Researcher: Which surface of the target, ubiquitin-conjugating enzyme E2 W, does this 70-residue minibinder cover?

Target sequence: MASMQKRLQKELLALQNDPPPGMTLNEKSVQNSITQWIVDMEGAPGTLYEGEKFQLLFKFSSRYPFDSPQVMFTGENIPVHPHVYSNGHICLSILTEDWSPALSVQSVCLSIISMLSSCKEKRRPPDNSFYVRTCNKNPKKTKWWYHDDTC

Starting binder: MSKKQRQLYLAMLVVFLKHPKKSPEFRKAEKAFLKALEEDDDKEMLRLEKKYRKLLEKDPAFRVIVKMIQ

Backbone model:
Amino acid sequence: MASMQKRLQKELLALQNDPPPGMTLNEKSVQNSITQWIVDMEGAPGTLYEGEKFQLLFKFSSRYPFDSPQVMFTGENIPVHPHVYSNGHICLSILTEDWSPALSVQSVCLSIISMLSSCKEKRRPPDNSFYVRTCNKNPKKTKWWYHDDTC
Amino acid sequence: MSKKQRQLYLAMLVVFLKHPKKSPEFRKAEKAFLKALEEDDDKEMLRLEKKYRKLLEKDPAFRVIVKMIQ
Repeated sequence: MASMQKRLQKELLALQNDPPPGMTLNEKSVQNSITQWIVDMEGAPGTLYEGEKFQLLFKFSSRYPFDSPQVMFTGENIPVHPHVYSNGHICLSILTEDWSPALSVQSVCLSIISMLSSCKEKRRPPDNSFYVRTCNKNPKKTKWWYHDDTC
Repeated sequence: MSKKQRQLYLAMLVVFLKHPKKSPEFRKAEKAFLKALEEDDDKEMLRLEKKYRKLLEKDPAFRVIVKMIQ
């Protein structure tokens, strides 16, 4: 708890001073809870998501940064992407098997920008309907049928 | 290292991490980038950025991120 809070305070300051490109921390969300952050993001120019605005919800366990953050898209506009389910869940290995305590909220944000910016066609994952009906509400507890090399 | 250089380093690392590549060069870069970040070794991070930049110069997502950082 105390070490997680210290790490989150350090990352909060870093995100406020040096936000990832196209990203903005929602300050009101952090004032309500240091363990749940909303990050507003904008799709990059020259990509299929240019001019689109999205929200990311980060939830941090007491073991953060040894546990990865729980991250999903939220709000009214959930991007249509082969690795993004319609409920906002994200198929991204950095959030699961490739997480390292050296990574951060900034690293996750950059990975999500990279994921969206490499998209050649907007479509949902092929198993979207099945996944959304059957998944755990916590995406970290869900075993993905599609890993990053397929999803 | 500057704020922009650190963002570029992290961008390179996350692009290497998300590739399920069987390329020995990509896996080698990923491990080296992560180790230098874990050790907070700015000199090694700058060296690795220069050494591995060409692997990603044509990657579409990386090129977008580089433009956004500038």

Modeller: It covers the target's helical stretch from Gln106 to Ser118, nearby Ile94, and loops around Pro19, Thr47 and Ala102, using its first, second and fourth helices. The structures and all effects on binding are computed predictions, not measurements.

Researcher: How do you rate binder leucine 34 to isoleucine with glutamate 38 to arginine: positive, negative or null for affinity?

Modeller: Strongly negative, by prediction. In the second helix, Leu34 rests against the target's Ser100 and Glu38 against its Ala102, and both replacements only graze that loop. Altered branching or reversed charge could be responsible. The starting design remains the incumbent.

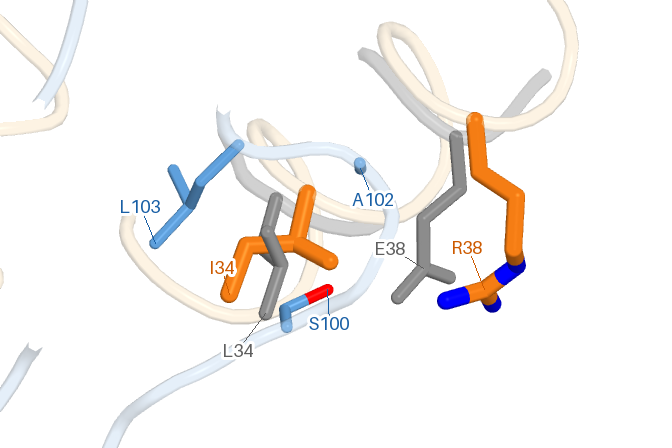
Leucine 34 to isoleucine and glutamate 38 to arginine near Ser100, Ala102 and Leu103, with old side chains gray, new ones orange and target residues blue. Here and below, any dashes link polar atoms that lie close in one sampled model; the text counts only contacts that most of the models share.

Researcher: If valine 14 to leucine were the only difference from the incumbent, would binding stay the same?

Modeller: No, it is predicted to fall sharply. Val14, in the first helix, sits against the target's Ser107, Leu110 and Ser111. Leucine trades Ser107 for Ile94, while binder Ala61 loses the target's Ser114 and Ser118. The longer side chain may disturb how the helices seat.

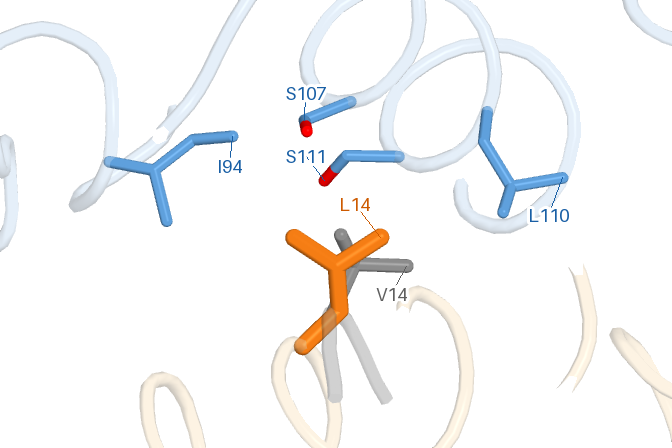
Valine 14 to leucine beside the target's Ile94, Ser107, Leu110 and Ser111.

Researcher: Tighter or looser binding after valine 14 to serine?

Modeller: Much looser, in the prediction. Serine keeps the target's Leu110 and Ser111 but loses Ser107. It is smaller and polar, so taken with leucine, it suggests a site that needs nonpolar bulk of a particular size.

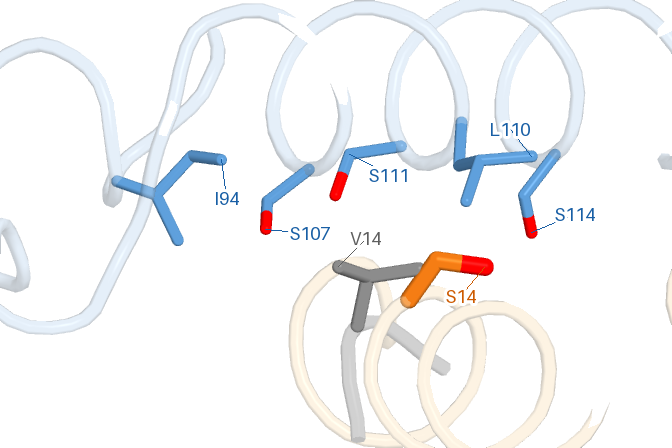
Valine 14 to serine with the target's Ser107, Leu110 and Ser111.

Researcher: True or false: proline 60 to valine weakens binding.

Modeller: False, predicted binding is stronger, and this design becomes the incumbent. Pro60, in the fourth helix, has no steady target contact. Valine just brushes the target's Ser117, and binder Ala61 loses its contact with Ser118. That hardly explains the gain, though replacing proline restores a backbone amide hydrogen and may suit the helix better.

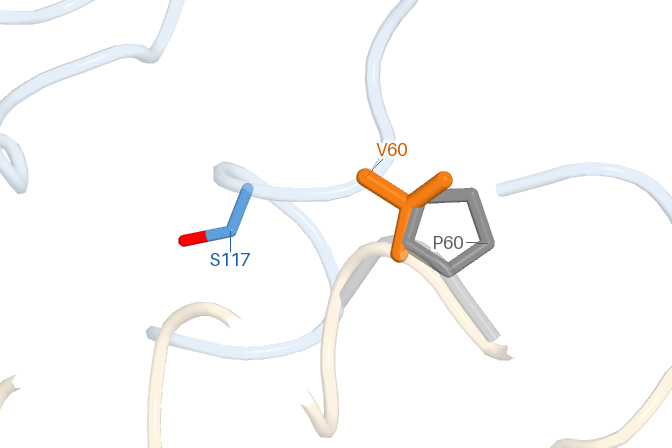
Proline 60 to valine near the target's Ser117.

Researcher: Does alanine 61 to serine with isoleucine 65 to tyrosine compromise recognition?

Modeller: Yes, predicted recognition suffers badly. Ser61 keeps alanine's contact with the target's Ser114 and adds a hydrogen bond to it. But where Ile65 lies against the target's Ile113 and Ser114, tyrosine meets Leu110 instead, and binder Val14 loses Ser107. The ring may be too bulky, although neither mutation is seen alone.

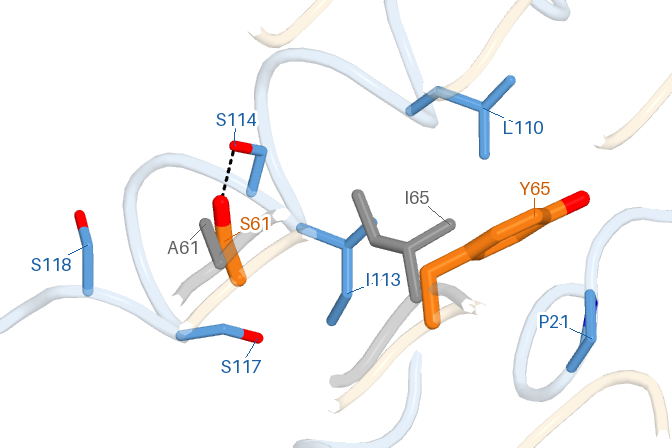
Alanine 61 to serine and isoleucine 65 to tyrosine by the target's Leu110, Ile113 and Ser114.

Researcher: With lysine 3 to arginine and alanine 61 to glutamate, is the target bound less or more avidly?

Modeller: Far less avidly, as modelled. Arg3 still touches the target's Asp18 but lacks lysine's salt bridge. Glu61 forms hydrogen bonds to the target's Ser114 and Ser118, yet binder Val64 loses Thr47 and binder Ile65 loses Ile113. The new polar bonds apparently fail to offset the losses.

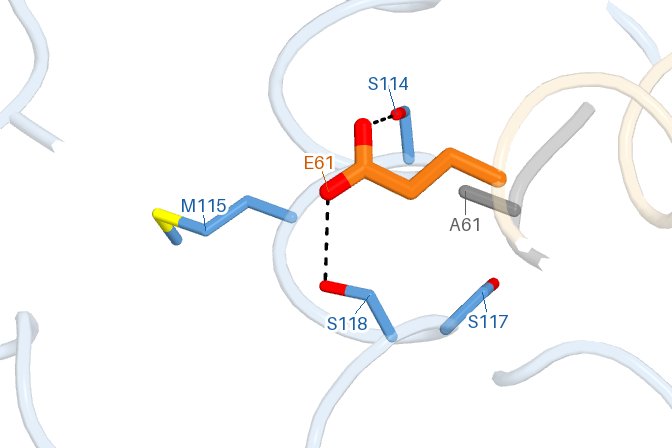
Alanine 61 to glutamate beside the target's Ser114 and Ser118.

Researcher: Rate valine 14 to leucine with leucine 34 to glycine for affinity.

Modeller: Very negative, most likely. The prediction cannot place this binder reliably, so the new contacts are unknown. Leucine at 14 already fares poorly in the starting design, and glycine removes the side chain that meets the target's Ser100, possibly loosening the second helix too.

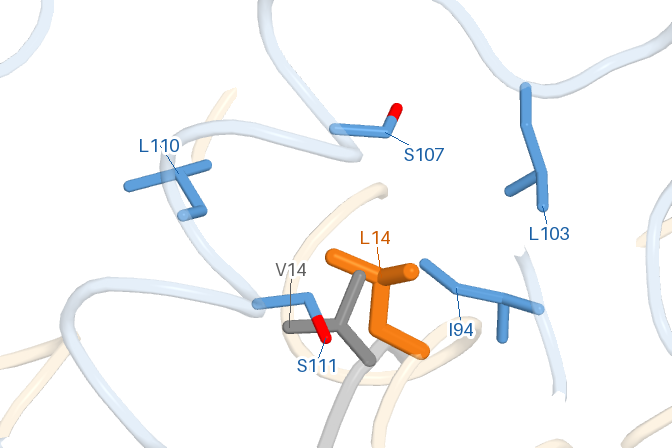
Valine 14 to leucine near the target's Ser107, Leu110 and Ser111.

Researcher: If only valine 14 to isoleucine and lysine 18 to valine separated a design from the incumbent, would binding hold steady?

Modeller: No, a large drop is expected. Ile14 retains the target's Ser107 and Ser111 but loses Leu110. The long Lys18 reaches the target's Ser114 and Cys151, whereas valine only skims Leu92 and Ser114. Binder Gln7 also loses its hydrogen bond to the target's Pro19 backbone. Either mutation could be unsettling the first helix.

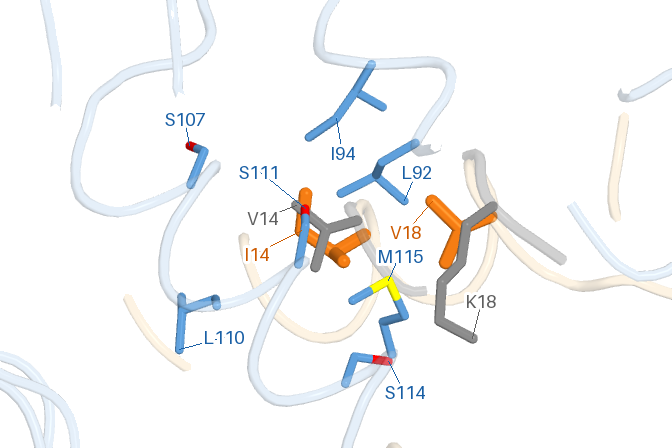
Valine 14 to isoleucine and lysine 18 to valine among the target's Leu92, Ser107, Leu110, Ser111 and Ser114.

Researcher: Tighter or looser after alanine 11 to leucine with valine 64 to glutamine?

Modeller: Neither, really, in the prediction, so the incumbent stays. Position 11 only brushes the target's Leu110 either way. Gln64 gives up valine's hold on the target's Thr47 and Ser117 for light contact along Pro45 to Thr47. Binder Ala61 picks up Ser117 and Ser118, which may compensate.

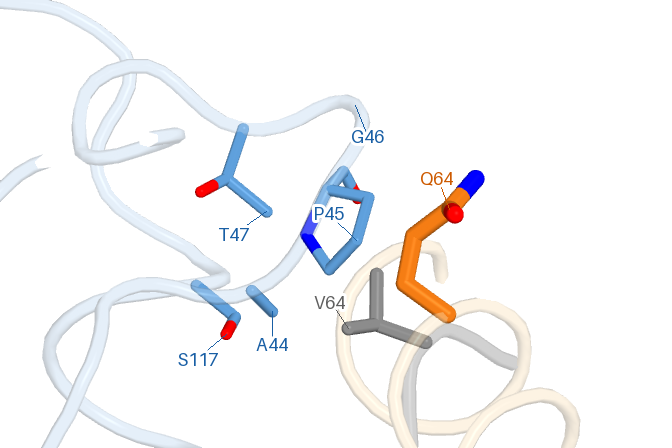
Valine 64 to glutamine near the target's Pro45, Gly46, Thr47 and Ser117.

Researcher: True or false: phenylalanine 26 to alanine makes a weaker binder.

Modeller: False, predicted binding barely shifts, and the mutation is not kept. Neither side chain at this second-helix position touches the target steadily, which probably explains why the ring is dispensable.

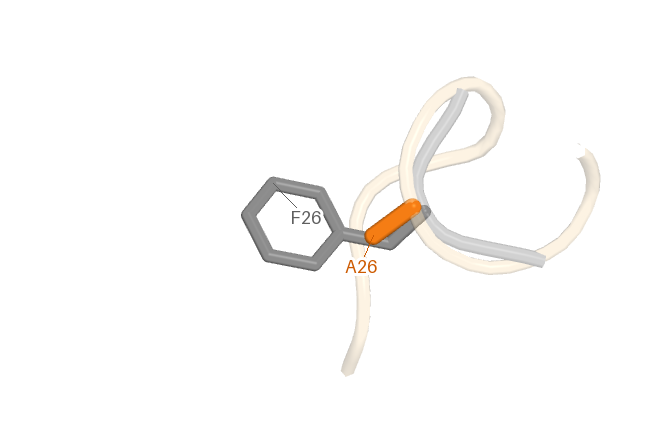
Phenylalanine 26 to alanine, with no target residue close enough to draw.

Researcher: Does leucine 13 to arginine compromise recognition?

Modeller: Yes, severely, by prediction. Leu13, in the first helix, touches the target's Leu103 only lightly, yet with arginine no dependable binding arrangement emerges. A long, charged side chain may be unwelcome beside that nonpolar residue, or may disturb the binder's own packing.

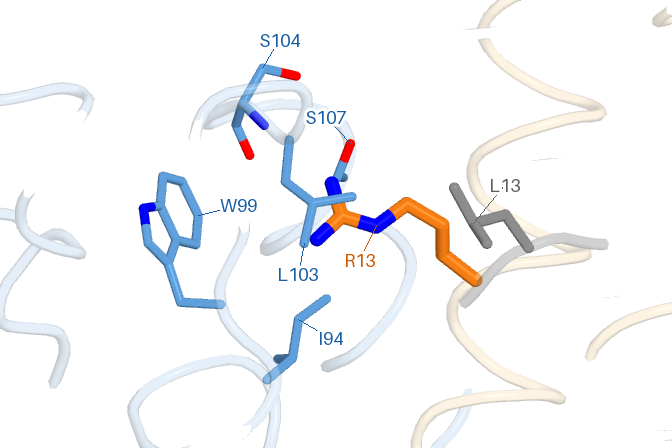
Leucine 13 to arginine, laid onto the incumbent's pose, near the target's Ile94, Trp99 and Leu103.

Researcher: Does a design with leucine 10 to phenylalanine and valine 64 to alanine bind less or more avidly?

Modeller: It is predicted to bind far less avidly. Leu10 grazes the target's Gln106, Ser107 and Leu110, and phenylalanine grazes just Ser107 and Leu110. Ala64 scarcely reaches the target's Thr47 and Ser117, which valine covers. Since the glutamine design loosens those contacts without overall cost, I cannot simply blame position 64.

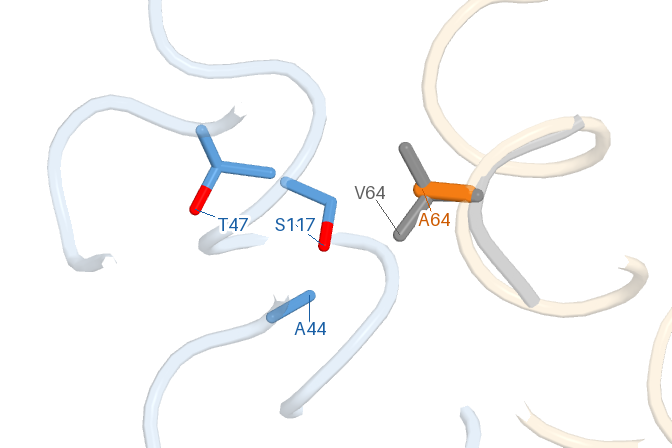
Valine 64 to alanine by the target's Ala44, Thr47 and Ser117.

Researcher: Is leucine 13 to asparagine with leucine 17 to tyrosine positive, negative or null?

Modeller: Strongly negative, most likely. The original leucines face the target's Leu103 and Ile94 respectively, and the mutant has no trustworthy placement. Polar groups may suit this greasy patch poorly, as arginine at 13 also suggests, but tyrosine's bulk could contribute.

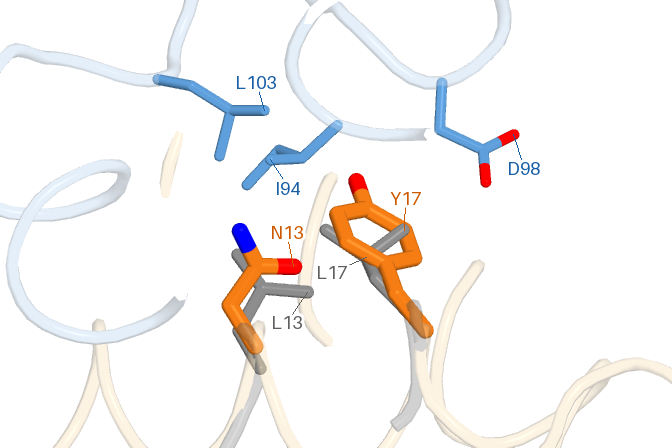
Leucine 13 to asparagine and leucine 17 to tyrosine, laid onto the incumbent's pose, near the target's Ile94, Asp98 and Leu103.

Researcher: If valine 15 to leucine and leucine 17 to isoleucine were the only differences, would binding be unchanged?

Modeller: No, it is predicted to increase, making this the new incumbent. Position 15 brushes the target's Ser114 before and after. Position 17 shifts from the target's Ile94 to Asp98 and Leu103, while binder Val14 takes up Ile94. The nonpolar patch may be better covered, and leucine favors helices more than valine does, but the credit cannot be divided.

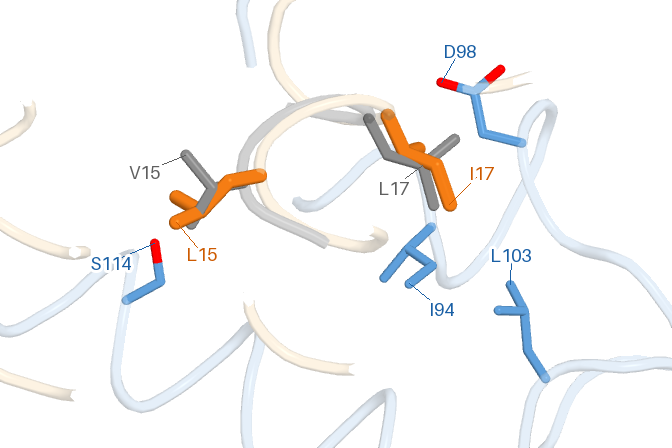
Valine 15 to leucine and leucine 17 to isoleucine with the target's Ile94, Asp98, Leu103 and Ser114.

Researcher: Tighter or looser after tyrosine 9 to glutamine with leucine 37 to phenylalanine?

Modeller: Much looser, as computed. Position 9 has no steady target contact in either form. Leu37 sits against the target's Ala102, which phenylalanine only skims. The whole binder shifts, its Val14 losing the target's Leu110 and Ser111, and its Gln7 the bond to Pro19. The ring may fit poorly, or losing Tyr9 may alter the fold.

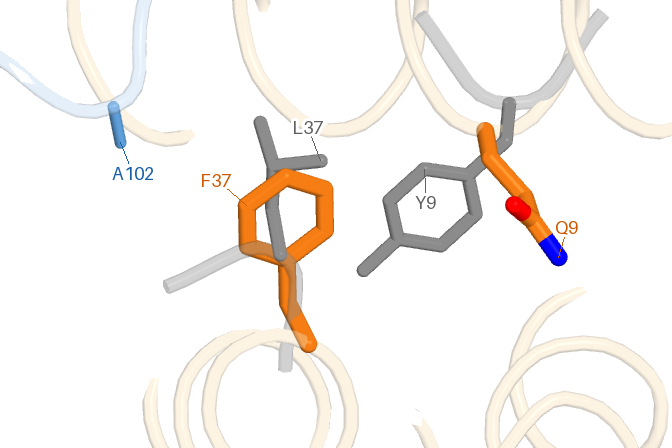
Tyrosine 9 to glutamine and leucine 37 to phenylalanine, with the target's Ala102.

Researcher: True or false: phenylalanine 26 to alanine weakens the present incumbent.

Modeller: False, predicted binding is again about the same, and Phe26 stays. The position still makes no steady target contact. Binder Lys18 gains contact with the target's Leu92, without evident benefit.

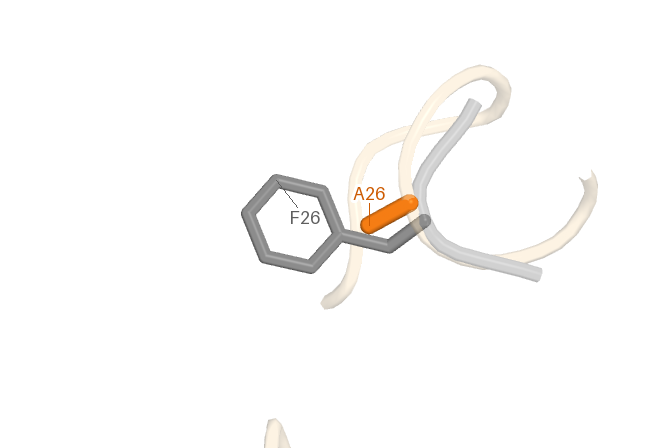
Phenylalanine 26 to alanine, with no target residue within drawing range.

Researcher: Which design is best overall?

Modeller: The one carrying proline 60 to valine, valine 15 to leucine and leucine 17 to isoleucine. It is predicted to bind better than the start, with a confidently modelled interface.

Final binder: MSKKQRQLYLAMLVLFIKHPKKSPEFRKAEKAFLKALEEDDDKEMLRLEKKYRKLLEKDVAFRVIVKMIQ

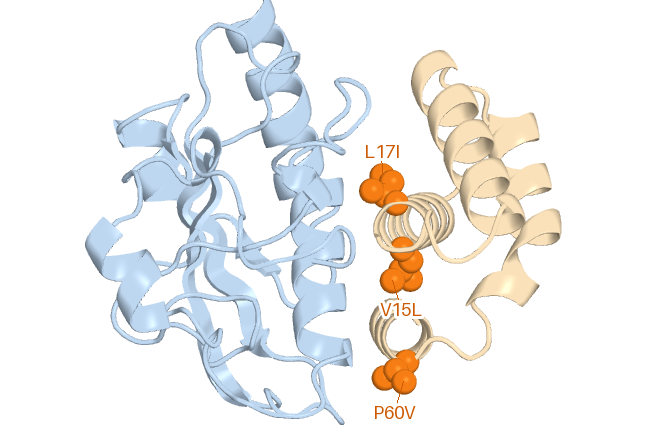
The final complex, with the target pale blue, the binder pale orange and side chains that differ from the start as orange spheres.

Researcher: What does this target want from a binder?

Modeller: The predictions favor closely fitted aliphatic side chains. Binder Val14 is central, meeting the target's Ile94, Ser107, Leu110 and Ser111, with binder Leu13 and Ile17 against Leu103. In the second helix, Leu34, Leu37 and Glu38 cover the target's Ser100 and Ala102. In the fourth, small Ala61 and branched Ile65 meet the target's Ser114, while Val64 and Met68 reach its Thr47 and Pro21 loops. Polar links complete the interface: binder Lys3 to Asp18, Gln7 to the Asp18 and Pro19 backbone, and Lys18 to Ser118.

The predictions also prefer valine to proline at binder position 60. They argue against resizing Val14, putting charge at 13, or trading packing for hydrogen bonds at 61. New aromatic rings at 10, 17, 37 and 65 also look unpromising, though each is seen only alongside another mutation.